A nanobody against a PA2169 family four-helix-bundle protein

The surface this nanobody covers is a run of helix side chains with adjoining loops, where a cluster of leucines lies among acidic and basic residues. It belongs to a PA2169 family four-helix-bundle protein from a Gammaproteobacteria bacterium. All structures and outcomes here come from computation, so each change in binding is a prediction that has not been measured.

Target sequence: MLLNDAQIALNDVLVNIKDAADHYDDAAGMLEPDATAALFRELAQQRRDIADELESHIRNLGGLPRNADGDRETVARLLARLKATLSADKRIELLTEREHVEGGIDTMIATALRQDLPADTRDYLQQVRADIEIARQRLAEAKTLPS

Starting nanobody: EVQLVESGGGLVQPGGSLRLSCAASGRTSSIKAMAWFRQAPGQEREFVAGINWDGSTTLYADSVRGRFTNSRDNSKNTLYLQMNSLRAEDTAVYYCAASPLNSLLLLDSEELYAYWGQGTLVTVSS

Folding the sequences together gives this model.
């Protein structure tokens, strides 16, 4: 039963990373082409790269990687609707929302690390946690910069 | 897609309690925020309580603060609303709502929520 629990935990992380990548790109589309939009697109690509590597770990455990579970069309419609209601500080609101998503993924990784995982998978998850912390720092720093 | 089904409504006396449940199904891993709204006859729908993905932030409308408790059971994809010290003005259809976005600044705004349940009727009457 521990192997199945590990596969479930890794797939939960994977799906949320894939959703985060899509949502970073969608959030960048709400902004003028500026440093924040560029940061979001960079983080989207980094999240896609992490997802690709994590898929390999899931397959090596005998699991099947899951596809993104998010409704991207619904998210795009929500963001467009919210653009009309967001304040002049929509950049700050998006940056703050992205910080919370990164924190949520970190929590899910901590849960996955409680499972019995191969050493290389465990090491990779710790590497992803370090990447998340860097991303959170960059998002926080962007909030203090002039728009 | 995400489907939300509310349950637990009914008739209760003033001062009584009810516990509402909202079961989520479908693509539930995409849910980042959930909330309860209510609509009394002849009134606009209003926010009651909201909670974010990890349960770290819970927001309550002033009219229910201290009487209602919002909580989430992620293992069952279920949102609960414990309603205590019920009053006649709490009579309404209660709706569960969910969003794929985690926006703490908009947790009380209907525009954040993409998925809605059918509602469950709560009647507070002697």
């Amino acid at each position: 039963m521990l192997l199945n629990d590990a596969q479930i935990a890794l797939n939960d992380v994977l799906v949320n990373i894939k959703d985060a990548a899509d949502h970073y790109d969608d959030a960048a589309g709400m902004l003028e082409p500026d440093a924040t939009a560029a940061l979001f697109r960079e983080l989207a690509q980094q999240r896609r790269d992490i997802a690709d590597e994590l898929e390999s770990h899931i397959r090596n455990l005998g699991g099947l990687p899951r596809n993104a579970d998010g409704d991207r069309e619904t998210v795009a419609r929500l963001l467009a609707r919210l653009k009309a209601t967001l304040s002049a500080d929509k950049r700050i609101e998006l940056l703050t929302e992205r910080e919370h998503v990164e924190g949520g993924i970190d929590t899910m990784i901590a849960t996955a690390l409680r499972q019995d995982l191969p050493a290389d998978t465990r090491d990779y998850l710790q590497q992803v946690r370090a990447d998340i912390e860097i991303a959170r720092q960059r998002l926080a720093e962007a909030k203090t910069l002039p728009s | 897609e995400v489907q939300l089904v509310e349950s637990g409504g009914g008739l209760v006396q003033p001062g009584g309690s009810l516990r509402l449940s909202c079961a989520a199904s479908g693509r539930t891993s995409s849910i980042k925020a959930m909330a309860w709204f209510r609509q009394a006859p002849g009134q606009e729908r209003e926010f009651v309580a909201g909670i974010n993905w990890d349960g770290s932030t819970t927001l309550y409308a002033d009219s229910v603060r201290g009487r209602f408790t919002n909580s989430r059971d992620n293992s069952k994809n279920t949102l609960y609303l414990q309603m205590n010290s019920l009053r006649a003005e709490d009579t309404a259809v209660y709706y569960c709502a969910a969003s794929p976005l985690n926006s703490l600044l908009l947790l009380d705004s209907e525009e954040l929520y993409a998925y809605w349940g059918q509602g469950t009727l709560v009647t507070v009457s002697s």

Residues are numbered sequentially along each chain, without an antibody numbering scheme. At the start, CDR3 lays P100, L101 and L106 over the target's L78, L79, L82 and L86, while R27 and S29 of CDR1 hold the target's loop residue D69. Each mutant is made from the parent, meaning the best design so far, and is compared with it. All swaps are in the binder.

L105->I in CDR3 is predicted to be neutral. Leucine and isoleucine both rest against the target's E93, so moving the branch point of this hydrophobic side chain seems to matter little here. The parent is unchanged.

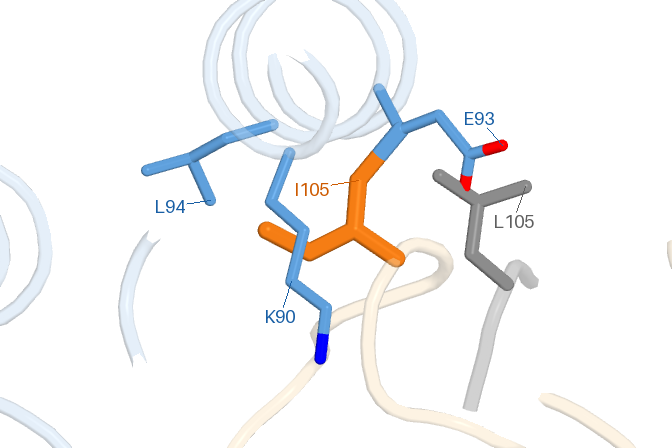
L105->I near target K90, E93 and L94, with the old side chain in gray, the new one in orange and target residues in blue. Each close-up shows one of several predicted models, with close polar atoms joined by dashes; the text counts only contacts that most of the models share.

E111->V, also in CDR3, is expected to leave affinity about where it was. Valine keeps the backbone hydrogen bond and the packing with target R81, and adds contact with L82 and T85. A backbone bond needs no particular side chain, and the added packing may only offset the loss of an acid beside an arginine. The swap is not kept.

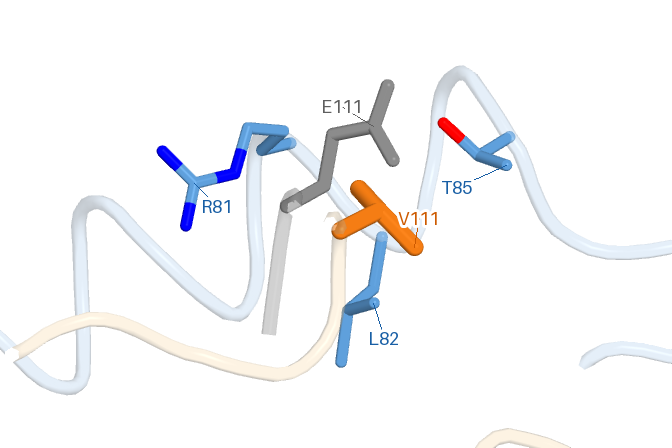
E111->V with target R81, L82 and T85.

With L104->Y and Y115->M together, the modelled interface deteriorates. In the parent, L104 lies against target H100, and Y115 only grazes D71 and T74. The mutant cannot be placed reliably on the target, so there are no new contacts to read and neither CDR3 swap can be singled out.

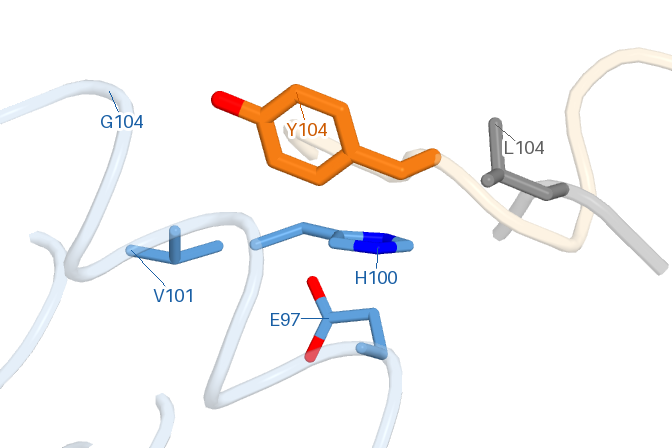
L104->Y with target E97, H100, V101 and G104.

The CDR3 pair L106->N and Y113->W is predicted to destabilize the complex. L106 sits on target L82 and L86, whereas Y113 only brushes L78 and R81. No dependable binding mode emerges. A polar amide is a poor partner for leucines, which makes N106 a plausible cause, though the bulkier tryptophan may contribute.

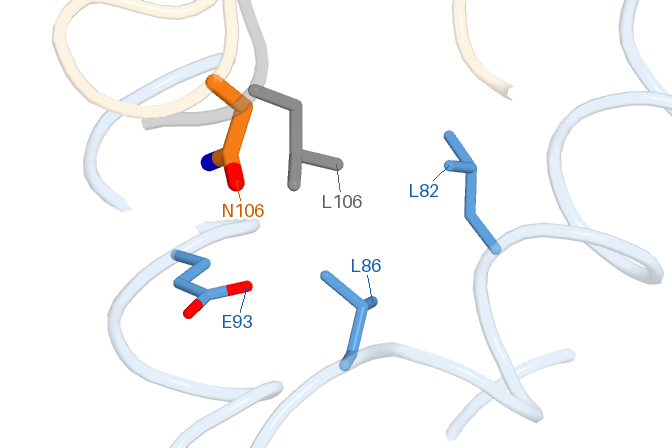
L106->N overlaid on the parent's pose, with target L82, L86 and E93.

Combining K32->H in CDR1 with S103->N in CDR3 makes no appreciable difference to predicted affinity. The lysine's hydrogen bond to target N16 disappears, and the shorter histidine finds no lasting partner. N103 packs against target E97, which serine scarcely reached, while binder L106 loses touch with target L82. Gains and losses may cancel, and the starting design remains the parent.

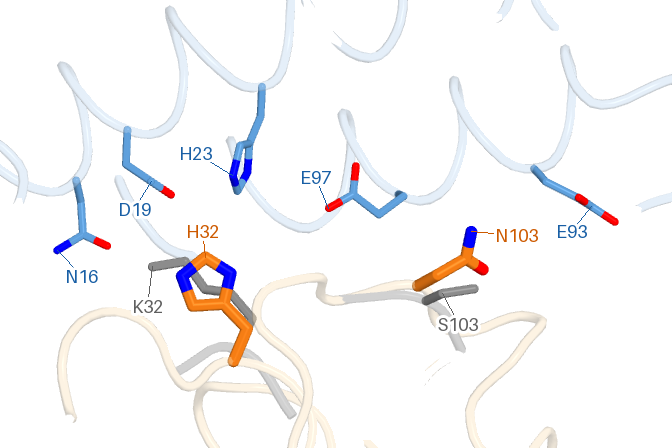
S103->N and K32->H with target N16, D19, H23, E93 and E97.

L104->F with S109->N, both in CDR3, is expected to enhance affinity. F104 keeps the leucine's contact with target H100 and adds both packing and a backbone hydrogen bond with E97. N109 lightly touches target L82, where serine had no steady partner. Elsewhere, R27 gains a salt bridge to target D71, and K32 trades N16 for the backbone of D69, while W53 and L101 lose some packing.

A flat ring suits a histidine neighbour, so F104 looks the likelier contributor, but the swaps are not tested apart. The earlier mutant with a tyrosine ring here fared worse, perhaps because of the hydroxyl or the accompanying Y115->M. Both new swaps pass into the parent.

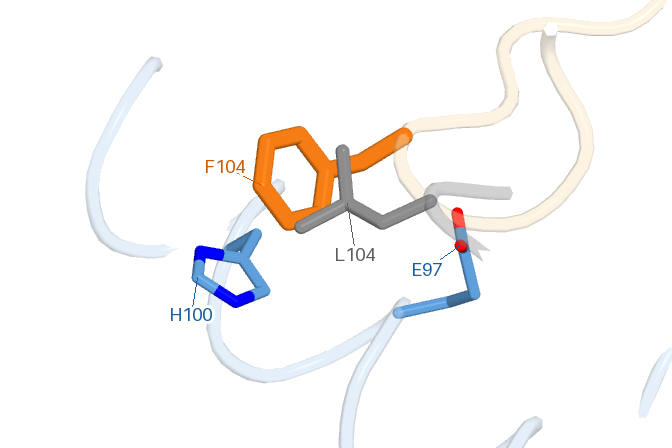
L104->F with target E97 and H100.

On its own, P100->L in CDR3 is predicted to be strongly deleterious. The proline nestles among target D71, T74, V75 and L78, and with leucine the model no longer settles on a trustworthy complex. Hydrophobicity alone is evidently not enough. The compact ring probably fits this spot closely and may also hold the loop in shape.

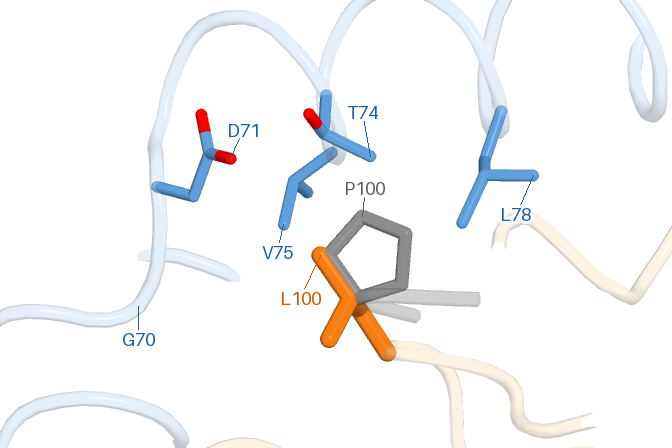
P100->L with target G70, D71, T74, V75 and L78.

The modelled interface improves with S103->T. In the current parent, serine hydrogen bonds to target E97. Threonine keeps that bond and, with its extra methyl group, also packs against M30. Nearby, binder L101 reaches M30 too, and N102 packs and hydrogen bonds with target H23, although K32 loses its bond to D69. A small side chain with both a hydroxyl and a nonpolar face seems well suited to a place between an acid and a methionine. T103 is carried forward.

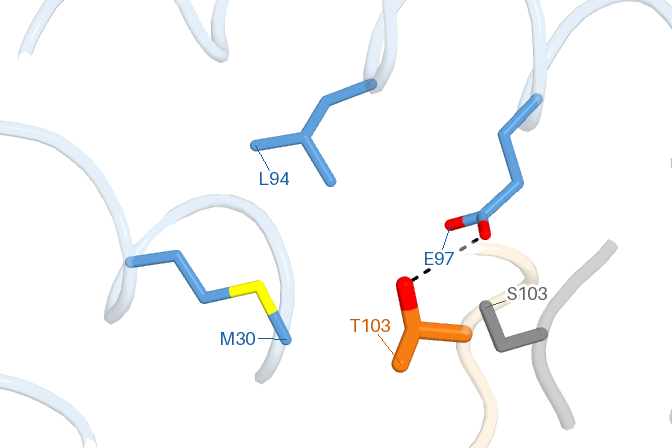
S103->T with target M30, L94 and E97.

F104->L, L106->F and Y113->H together are expected to reduce affinity sharply. In the parent, F104 engages target E97 and H100, L106 covers L82 and L86, and the backbone of Y113 bonds to R81. The mutant has no reliable placement. Undoing F104 may be part of the cost, but the effects of the three swaps cannot be separated.

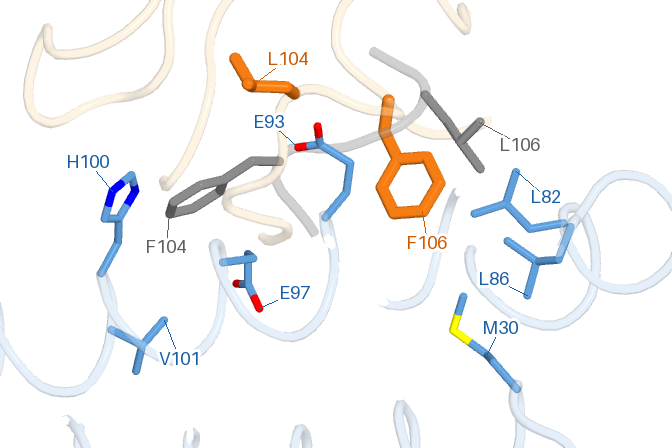
L106->F and F104->L with target M30, L82, L86, E93, E97, H100 and V101.

For R27->K, P100->Y and L112->Y, the prediction is a severely destabilized complex. R27 forms salt bridges with target D69 and D71, P100 occupies its niche by V75 and L78, and L112 just skims L78 and L82. Again no credible pose results. Lysine keeps the positive charge, and since replacing P100 is damaging even alone, the large tyrosine there is the leading suspect. The parent stays.

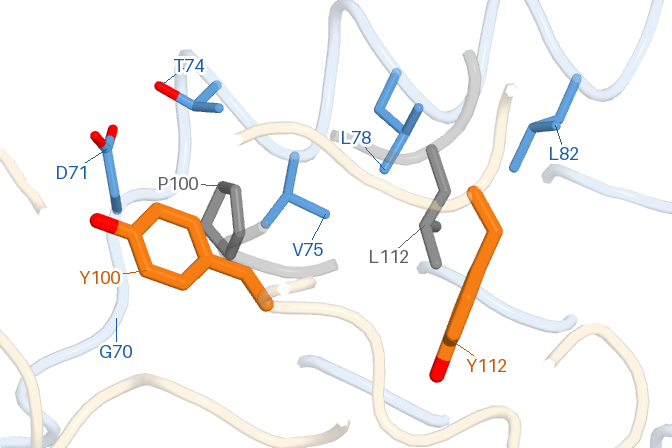
P100->Y and L112->Y with target G70, D71, T74, V75, L78 and L82.

The modelled interface deteriorates greatly under the CDR3 swaps S99->I, L101->S and A114->F. The parent's L101 packs against target D26, M30 and L79, while A114 rests on L78 and S99 lies at the edge of contact with it. The mutant's position is too uncertain to yield contacts. Serine would remove nonpolar cover, and two larger side chains could crowd L78, but either explanation is an inference.

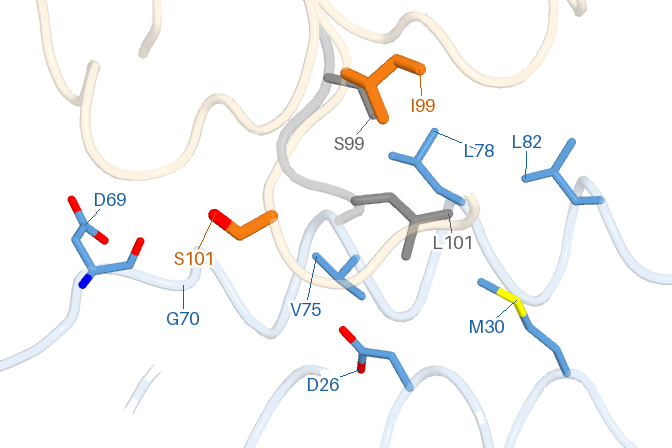
L101->S and S99->I overlaid on the parent's pose, with target D26, M30, D69, G70, V75, L78 and L82.

W53->Y in CDR2, paired with E111->I, is predicted to be deleterious. The tryptophan's faint contact with target N16 and H23 gives way to no steady contact. I111 packs against target R81, L82 and T85 but lacks the backbone bond to R81 that glutamate and valine both made. Binder L101 and N102 gain contacts, yet R27 and S29 both let go of target D69. These lost polar links may outweigh the new packing, and the mutant is set aside.

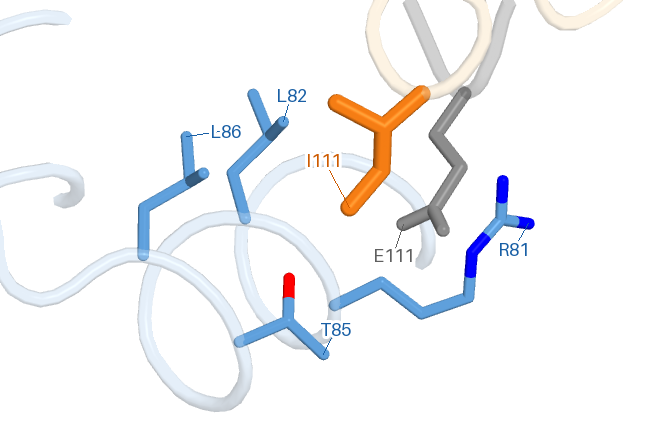
E111->I with target R81, L82, T85 and L86.

T103->S, L106->F and A114->G in combination are expected to reduce affinity. Serine still bonds to target E97 but no longer reaches M30, and the contacts of L101 with M30 and the N102 bond to H23 go as well, largely reversing the gains seen with threonine. F106 touches target M30 and L86 but leaves L82. Glycine keeps only a glancing contact with L78, and L105 loses target L94, although Y115 gains T74. The return to serine probably explains part of the decline.

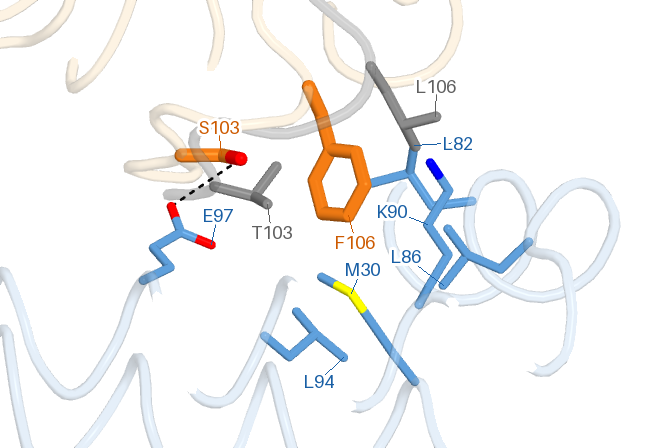
L106->F and T103->S with target M30, L82, L86, K90, L94 and E97.

L106->F, L112->I and Y113->E are predicted to destabilize the complex heavily. The parent has L106 on target L82 and L86, L112 at the fringe of the leucine cluster, and Y113 bonded through its backbone to R81. With no dependable pose for the mutant, the contacts do not explain the result. Like the other mutants that replace Y113, it is not kept.

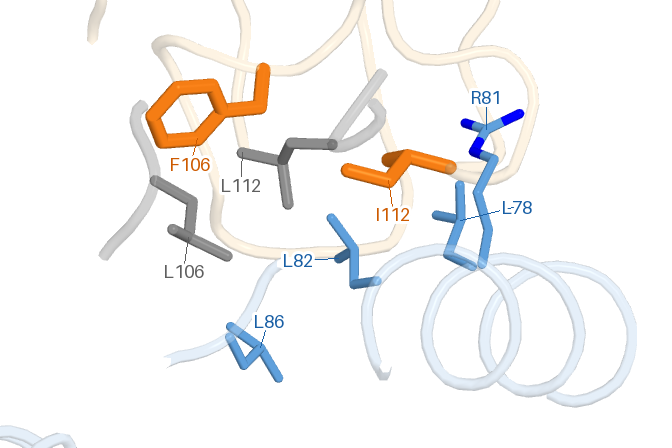
L106->F and L112->I overlaid on the parent's pose, with target L78, R81, L82 and L86.

Predicted affinity falls steeply with S99->Y, L101->V and L105->F. The binder shifts on the target. V101 meets target D19 and H23 instead of D26, M30 and L79, and Y99 grazes G70, D71 and V75 instead of L78. F105 adds target K90 to its contacts with E93 and L94, but R27, S29 and S30 all lose contacts with D69. The altered CDR3 shape appears to displace the binder at the expense of its CDR1 grip.

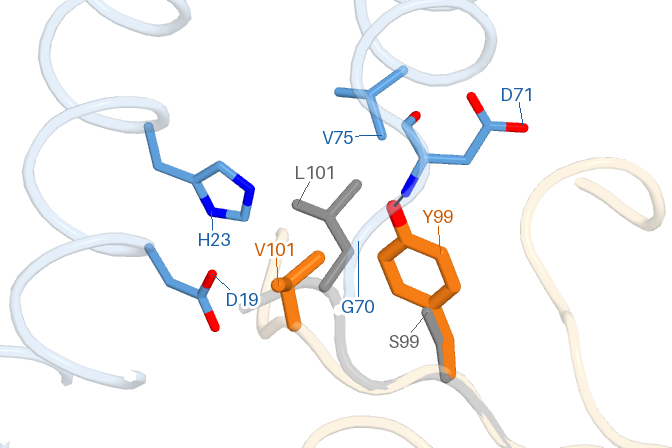
L101->V and S99->Y with target D19, H23, G70, D71 and V75, the old binder overlaid on the new pose.

The CDR3 swaps L105->I, L106->F and E110->D are predicted to stabilize the complex. I105 still packs against target E93 and L94 and adds a backbone hydrogen bond to E97. F106 retains L82 and L86 and extends to M30 and K90. D110 lightly touches target R81, where glutamate had no steady contact. K32 regains the backbone of D69, while S56 loses a bond to target H100 and L101 loses M30.

The broader ring plausibly covers the nonpolar patch more fully. However, L106->F also appears in three mutants that fared worse, and L105->I alone was neutral in the starting design, so the credit belongs to the combination. This mutant becomes the parent.

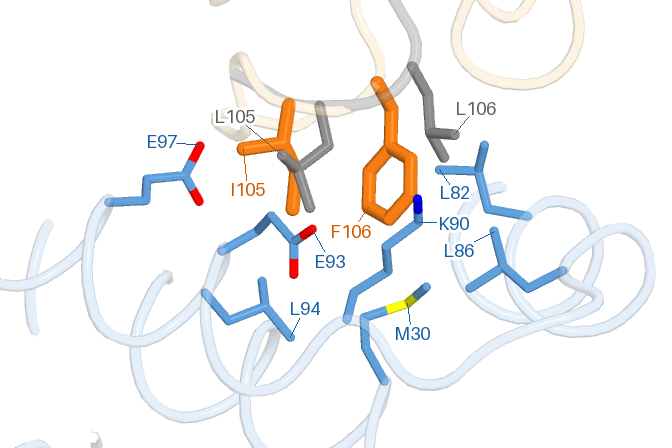
L105->I and L106->F with target M30, L82, L86, K90, E93, L94 and E97.

That design is the best overall, carrying S103->T, L104->F, L105->I, L106->F, S109->N and E110->D. It is expected to bind far better than the starting nanobody, with moderate confidence in the modelled interface.

Final nanobody: EVQLVESGGGLVQPGGSLRLSCAASGRTSSIKAMAWFRQAPGQEREFVAGINWDGSTTLYADSVRGRFTNSRDNSKNTLYLQMNSLRAEDTAVYYCAASPLNTFIFLDNDELYAYWGQGTLVTVSS

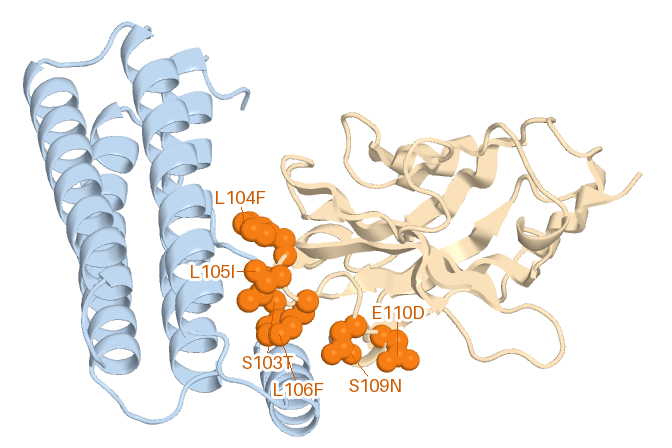
The whole final complex, with the target in pale blue, the binder in pale orange and the side chains that differ from the start as orange spheres.

Against this target, the predictions favor a CDR3 that combines close nonpolar packing with hydrogen bonds to E97, H23 and R81. Proline at binder position 100 fits against target T74, V75 and L78, with L101 on L79 and a small A114 on L78. N102 bonds to target H23, and threonine at 103 is preferred to serine beside E97. Phenylalanine at 104 suits target H100, a branched aliphatic residue at 105 suits E93 and L94, and position 106 takes a large hydrophobe over L82 and L86, with phenylalanine favored alongside I105 and D110. The backbones of E111 and Y113 hold target R81, while a basic R27 and a hydrogen-bonding S29 in CDR1 hold the acidic D69 and D71 loop.

The clearest thing to avoid is replacing P100. On the weaker evidence of combined swaps, the predictions also disfavor shrinking L101, enlarging S99, putting a polar residue at 106, replacing Y113, and gaining packing elsewhere at the cost of the hold on target D69.